The target is a Type VI secretion protein.

Target sequence: MGSPVSLKGHMHVCPKVDPGPRPHIGGPVISTQQSFVTVDGIPIATVGDTCICTGVPTNDGIASGSTIANINGKSIARQGDPCDHGGKLTQGVPWLTFE

Starting nanobody, numbered sequentially along its chain: QVQLVESGGGLVQPGGSLRLSCAASGFTVSSYSMAWFRQAPGKEREGVSWLDGSDGSTTYVDSVKDRFTISRHNANNTVYLQMNMLKPEDTAIYYCAASQIFAPFAPEKIYQYWGQGTQVTVSS

All structures and rankings here are computed predictions of the interface, and none has been checked by experiment.

Round 1 makes the replacement A103L in CDR3, the nanobody's third binding loop, where Ala103 rests against the target's Ala69 and Phe98. The variant ranks worse than the starting design, which remains the current lead. No reliable binding pose is predicted with leucine. Although its chemistry suits these nonpolar neighbours, the space probably holds little more than a methyl group.

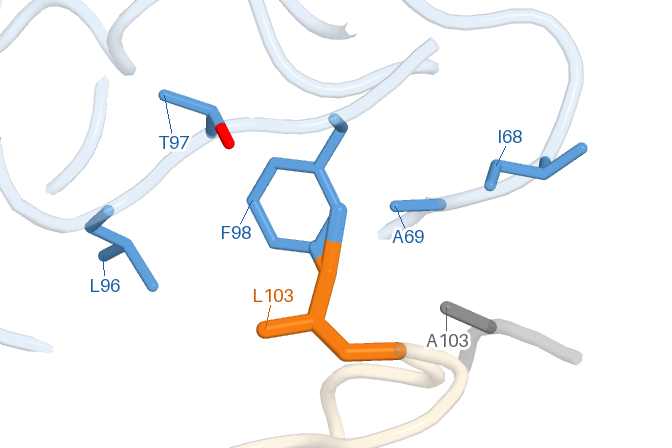
A103L near target Ile68, Ala69, Leu96, Thr97 and Phe98, with the old side chain gray, the new one orange and the target's residues blue. Here and below, any dashes link polar atoms that lie close in one sampled model; some don't hold up in repeat predictions, and the text doesn't count them.

Round 2 tries P104Q at the next loop position, where proline lies against the target's Ile68. This design ranks worse and is dropped. The nanobody can no longer be placed with confidence. Proline offers a compact nonpolar ring and restrains the backbone, and a flexible, polar glutamine may be a poor substitute in both roles.

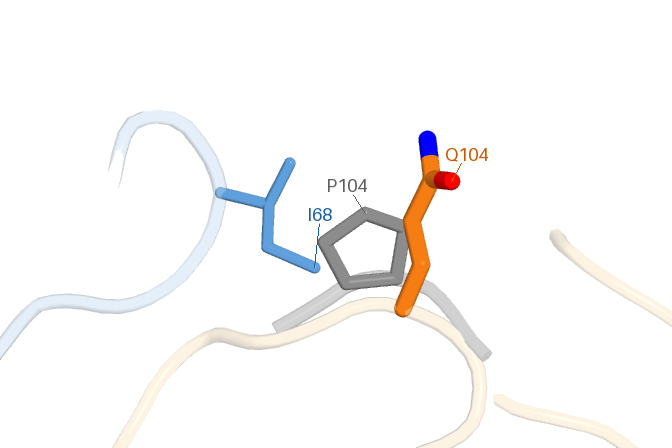
P104Q beside the target's Ile68.

In round 3, Q100L replaces a CDR3 glutamine that touches the target's Phe36 and Val37. The ranking is about the same, so the current lead stays. Leu100 keeps only the Val37 contact, while the binder's Phe102 and Lys109 stop packing against target Asn70 and Trp95, respectively. A more hydrophobic side chain here seems to bring no net benefit by itself.

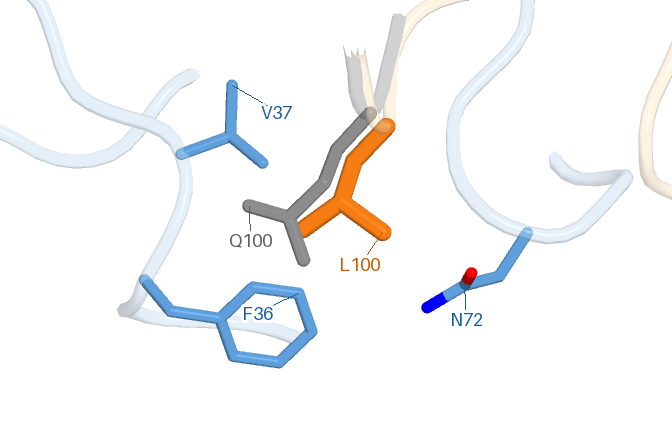
Q100L with target Phe36, Val37 and Asn72.

Round 4 introduces F105K at a CDR3 position that has no lasting contact with the target. The result ranks better and becomes the current lead. Lys105 makes no lasting contact either, so direct interactions do not explain the gain. One possibility is that this position faces solvent, which would suit a charged side chain better than an aromatic ring.

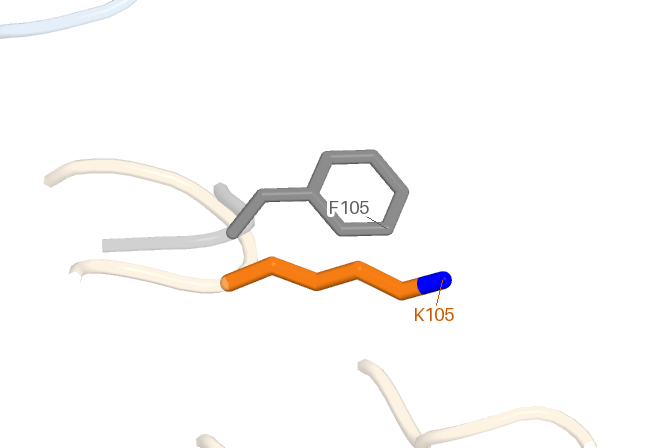
F105K, with no target residue close enough to be drawn.

Round 5 combines Q100I and I110W in CDR3. In the current lead, Gln100 touches the target's Phe36, and Ile110 sits against its Leu96. Together the replacements rank far worse, and neither is kept. The prediction yields no dependable pose. Tryptophan may be too bulky beside Leu96, or the branched isoleucine at 100 may strain the loop, but their effects cannot be separated.

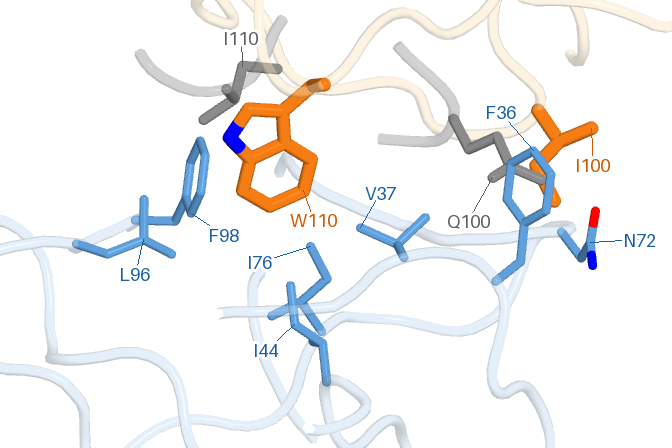
Q100I and I110W among target residues including Phe36, Val37, Leu96 and Phe98.

Round 6 returns with A103N to the alanine that contacts target Ala69 and Phe98. It ranks far worse, and alanine stays. As with leucine, no convincing complex emerges. Since a nonpolar and a polar replacement both lose ground, size is the likely shared problem, and asparagine may pay a further cost for burying its amide in nonpolar surroundings.

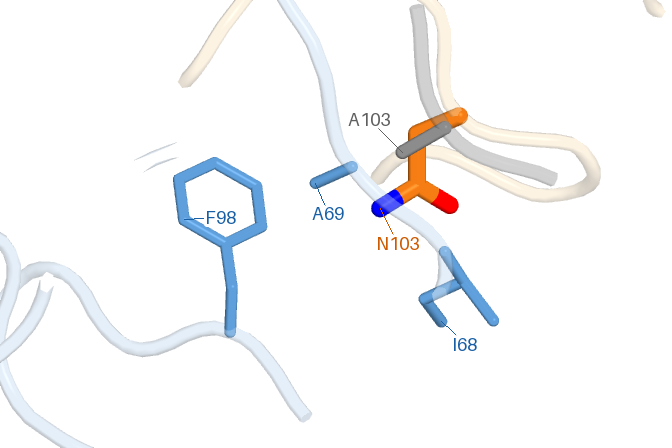
A103N next to target Ile68, Ala69 and Phe98.

Round 7 pairs Q100M with I101L. Going in, Gln100 contacts the target's Phe36, while Ile101 lies among its Val37, Ile71 and Ile76. The pair ranks better, and both replacements join Lys105 in the current lead. Met100 still touches Phe36, and Leu101 keeps the isoleucine's partners while also reaching target Phe98. Leucine branches farther from the backbone than isoleucine and may fit this hydrophobic cluster more closely, although the gain cannot be assigned to either replacement alone.

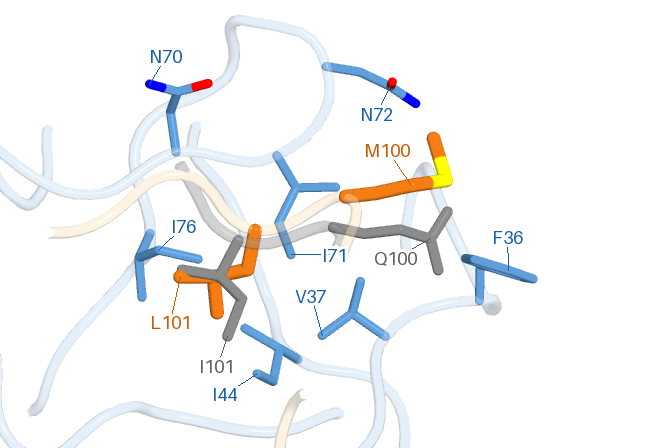
Q100M and I101L with target residues including Phe36, Val37, Ile71 and Ile76.

Round 8 brings F102Y and Q112L into CDR3. Phe102 leans on the target's Asn70, and their backbones share a hydrogen bond; Gln112 only grazes target Phe36 and Val37. This combination ranks far worse and is set aside. Tyr102 retains the hydrogen bond without the packing, and Leu112 has no persistent contact. The added hydroxyl at 102 or the loss of a polar amide at 112 could be responsible, and the contacts do not settle which.

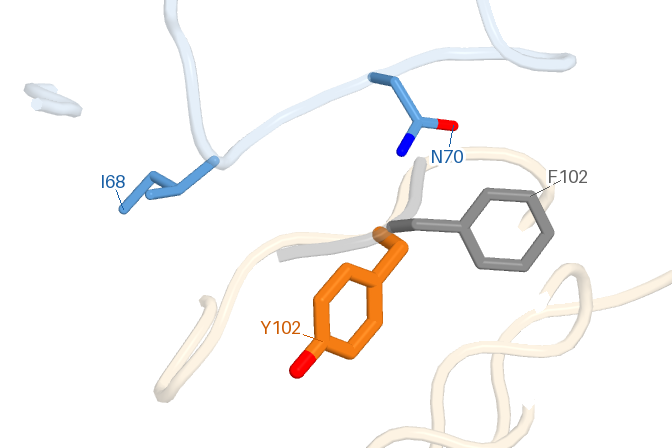
F102Y alongside target Ile68 and Asn70.

In round 9, S99F puts a large ring in place of a CDR3 serine that just brushes the target's Val37. The design ranks far worse, leaving the current lead in place. Phe99 finds no stable partner on the target, though the binder's Pro107 gains contact with target Trp95. A bulky residue near the base of CDR3 may distort the loop that presents the main contacts.

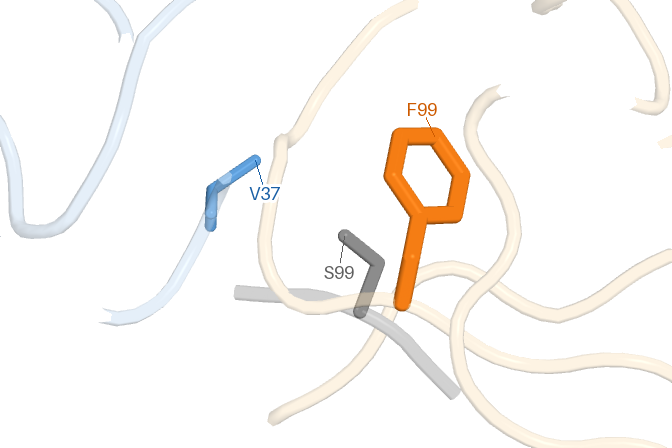
S99F near the target's Val37.

Round 10 tests Y113M at the far end of CDR3, where tyrosine has no sustained contact with the target. The ranking is essentially unchanged, and tyrosine is retained. Methionine does not engage the target either, which suggests that this position adds little directly to the interface.

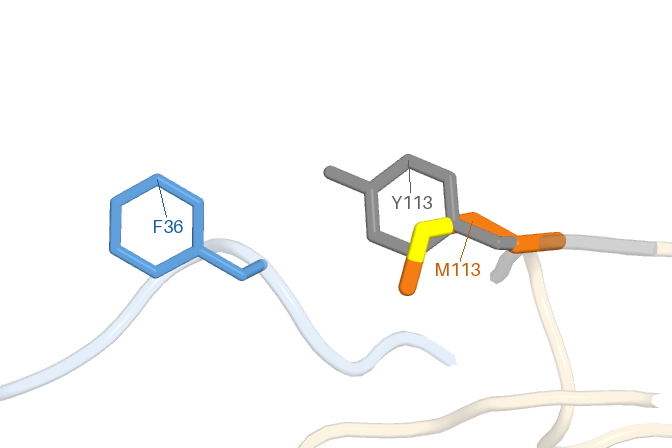
Y113M and the target's Phe36.

Round 11 uses F102G to remove the ring that lies against target Asn70. The variant ranks worse and is not carried forward. The backbone hydrogen bond to Asn70 survives, as it requires no side chain, but the packing disappears. Glycine also allows many more backbone conformations, so the loop may be less well held in its binding shape.

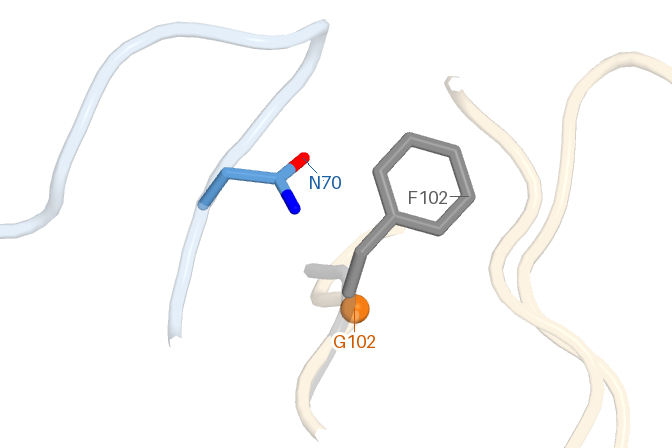
F102G beside the target's Asn70.

Round 12 changes both ends of CDR3 with S99Y and Y113V. Ser99 makes only glancing contact with target Val37, and Tyr113 has no regular partner on the target. The pair ranks far worse and is discarded. No trustworthy pose is found. The resemblance to S99F suggests that an aromatic ring is too large at 99, though valine at 113 may contribute.

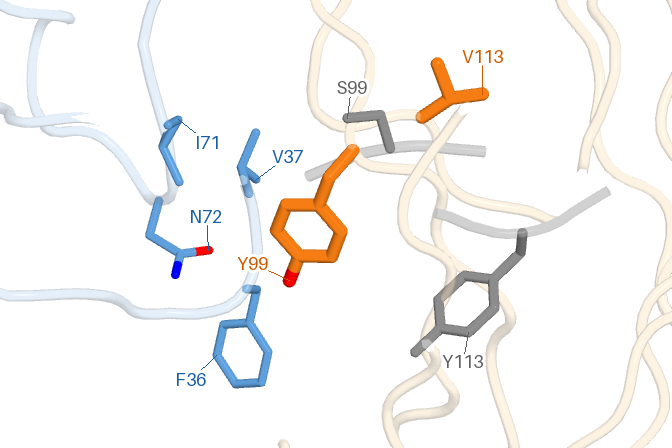
S99Y and Y113V with target Phe36, Val37, Ile71 and Asn72.

Round 13 joins L101Q to F102I. Leu101 nestles among the target's Val37, Ile71, Ile76 and Phe98, while Phe102 provides the packing and backbone hydrogen bond to its Asn70. This design ranks far worse, so the current lead stands. The modelled complex becomes too uncertain to show contacts. Placing a polar amide in a hydrophobic cluster is a plausible cause, but isoleucine at 102 is not tested alone and may share the responsibility.

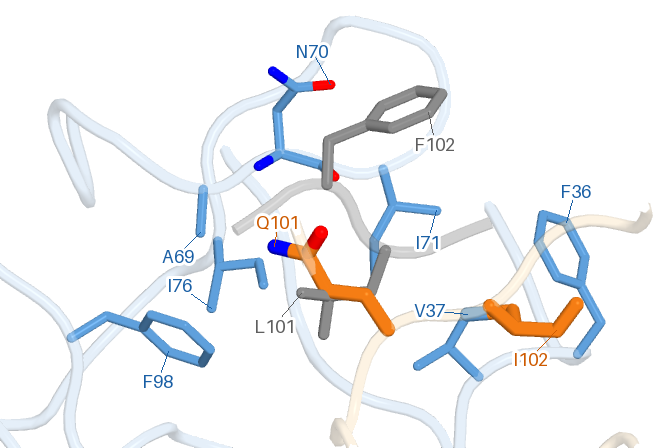
L101Q and F102I amid target residues including Val37, Asn70, Ile71, Ile76 and Phe98.

Round 14 makes Y32L in CDR1, the first binding loop, together with Y113L in CDR3. Neither tyrosine touches the target consistently. The result ranks worse, and both tyrosines stay. Neither leucine forms a lasting contact, although the binder's Met100 now reaches target Val37. The contacts do not account for the decline; perhaps one or both tyrosines help support the nanobody's own loops.

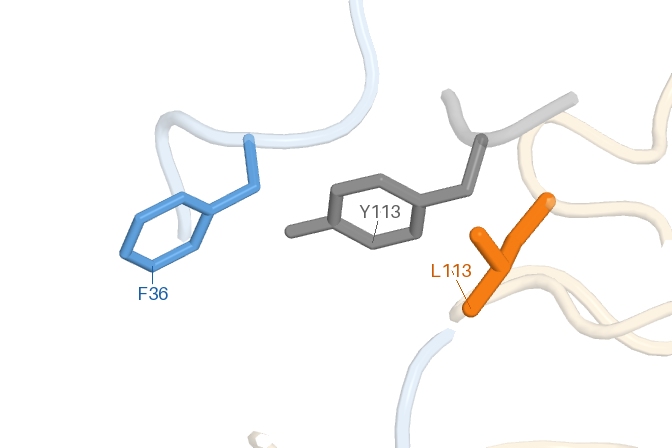
Y113L near the target's Phe36.

In round 15, P104F exchanges the proline resting on target Ile68 for an aromatic residue. It ranks far worse, and proline is kept. As with glutamine here, the prediction cannot settle on a pose. Hydrophobic character alone seems insufficient, and proline's compact shape or its restraint of the backbone is probably what matters.

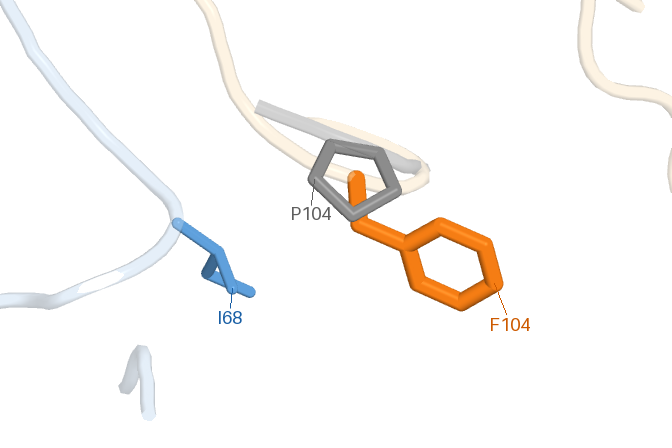
P104F next to the target's Ile68.

Round 16 applies F102L to the phenylalanine that lies against target Asn70 and hydrogen-bonds to it through the backbone. The design ranks far better and takes over as the current lead. Leu102 keeps the hydrogen bond but not the packing, and the binder's Pro107 comes into contact with target Trp95. Neither change explains the gain alone, since glycine also loses that packing and S99F also gains the Trp95 contact. A medium-sized side chain may let the loop settle more comfortably than an aromatic ring does, without the looseness of glycine.

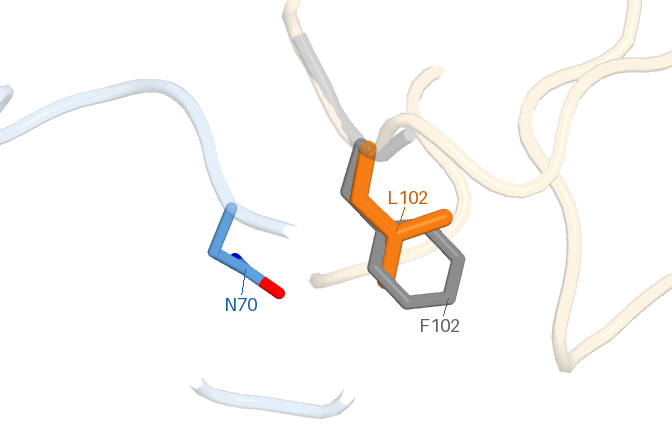
F102L with the target's Asn70.

Round 17 makes M100K, replacing the methionine that rests on target Phe36. The two designs rank about level, and methionine stays. Lys100 also lies against Phe36, probably using the hydrocarbon part of its side chain while its charged tip remains in solvent.

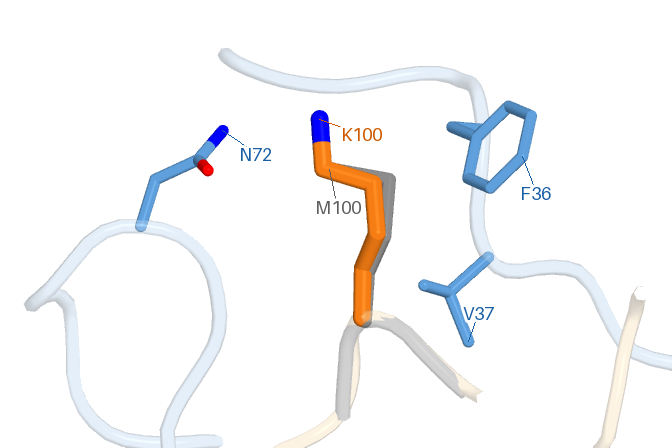
M100K among target Phe36, Val37 and Asn72.

The best design overall is the lead from round 16. It carries Q100M, I101L, F102L and F105K, ranks far better than the starting nanobody and has a confidently predicted interface.

Final sequence: QVQLVESGGGLVQPGGSLRLSCAASGFTVSSYSMAWFRQAPGKEREGVSWLDGSDGSTTYVDSVKDRFTISRHNANNTVYLQMNMLKPEDTAIYYCAASMLLAPKAPEKIYQYWGQGTQVTVSS

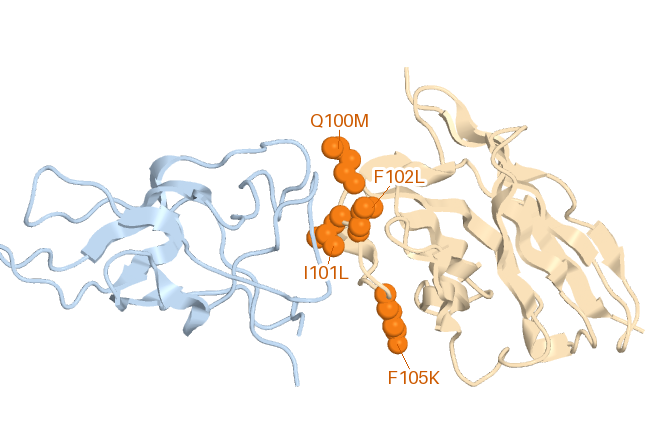
The whole final complex, with the target pale blue, the binder pale orange and the side chains that differ from the start as orange spheres.

Against this target, the predictions favor a CDR3 that lays compact nonpolar side chains on a largely hydrophobic set of loops. At its centre, an aliphatic residue at binder position 101, leucine in the best design, fits among target Val37, Ile71, Ile76 and Phe98. Position 102 hydrogen-bonds through its backbone to target Asn70, and leucine is the best side chain tried there. The small Ala103 suits target Ala69 and Phe98, and the rigid Pro104 suits target Ile68.

Farther along the loop, the binder's Pro107 meets target Trp95 and Leu96, Lys109 lies against Trp95, Ile110 contacts Leu96, and Gln112 hydrogen-bonds to the backbone of target Phe36. None of these binder residues is varied alone, so their individual requirements are less certain. Position 100, beside Phe36, is tolerant, with methionine and lysine faring alike. Position 105 favors lysine over phenylalanine despite having no lasting contact with the target.

The predictions argue against enlarging Ala103, replacing Pro104, putting an aromatic ring at 99 or using glycine at 102. On the weaker evidence of paired replacements, they also discourage a polar residue at 101, tryptophan at 110, leucine at 112 and exchanging both Tyr32 and Tyr113 for leucine. Although the site is hydrophobic, the predictions favor a match in size and shape over added nonpolar bulk.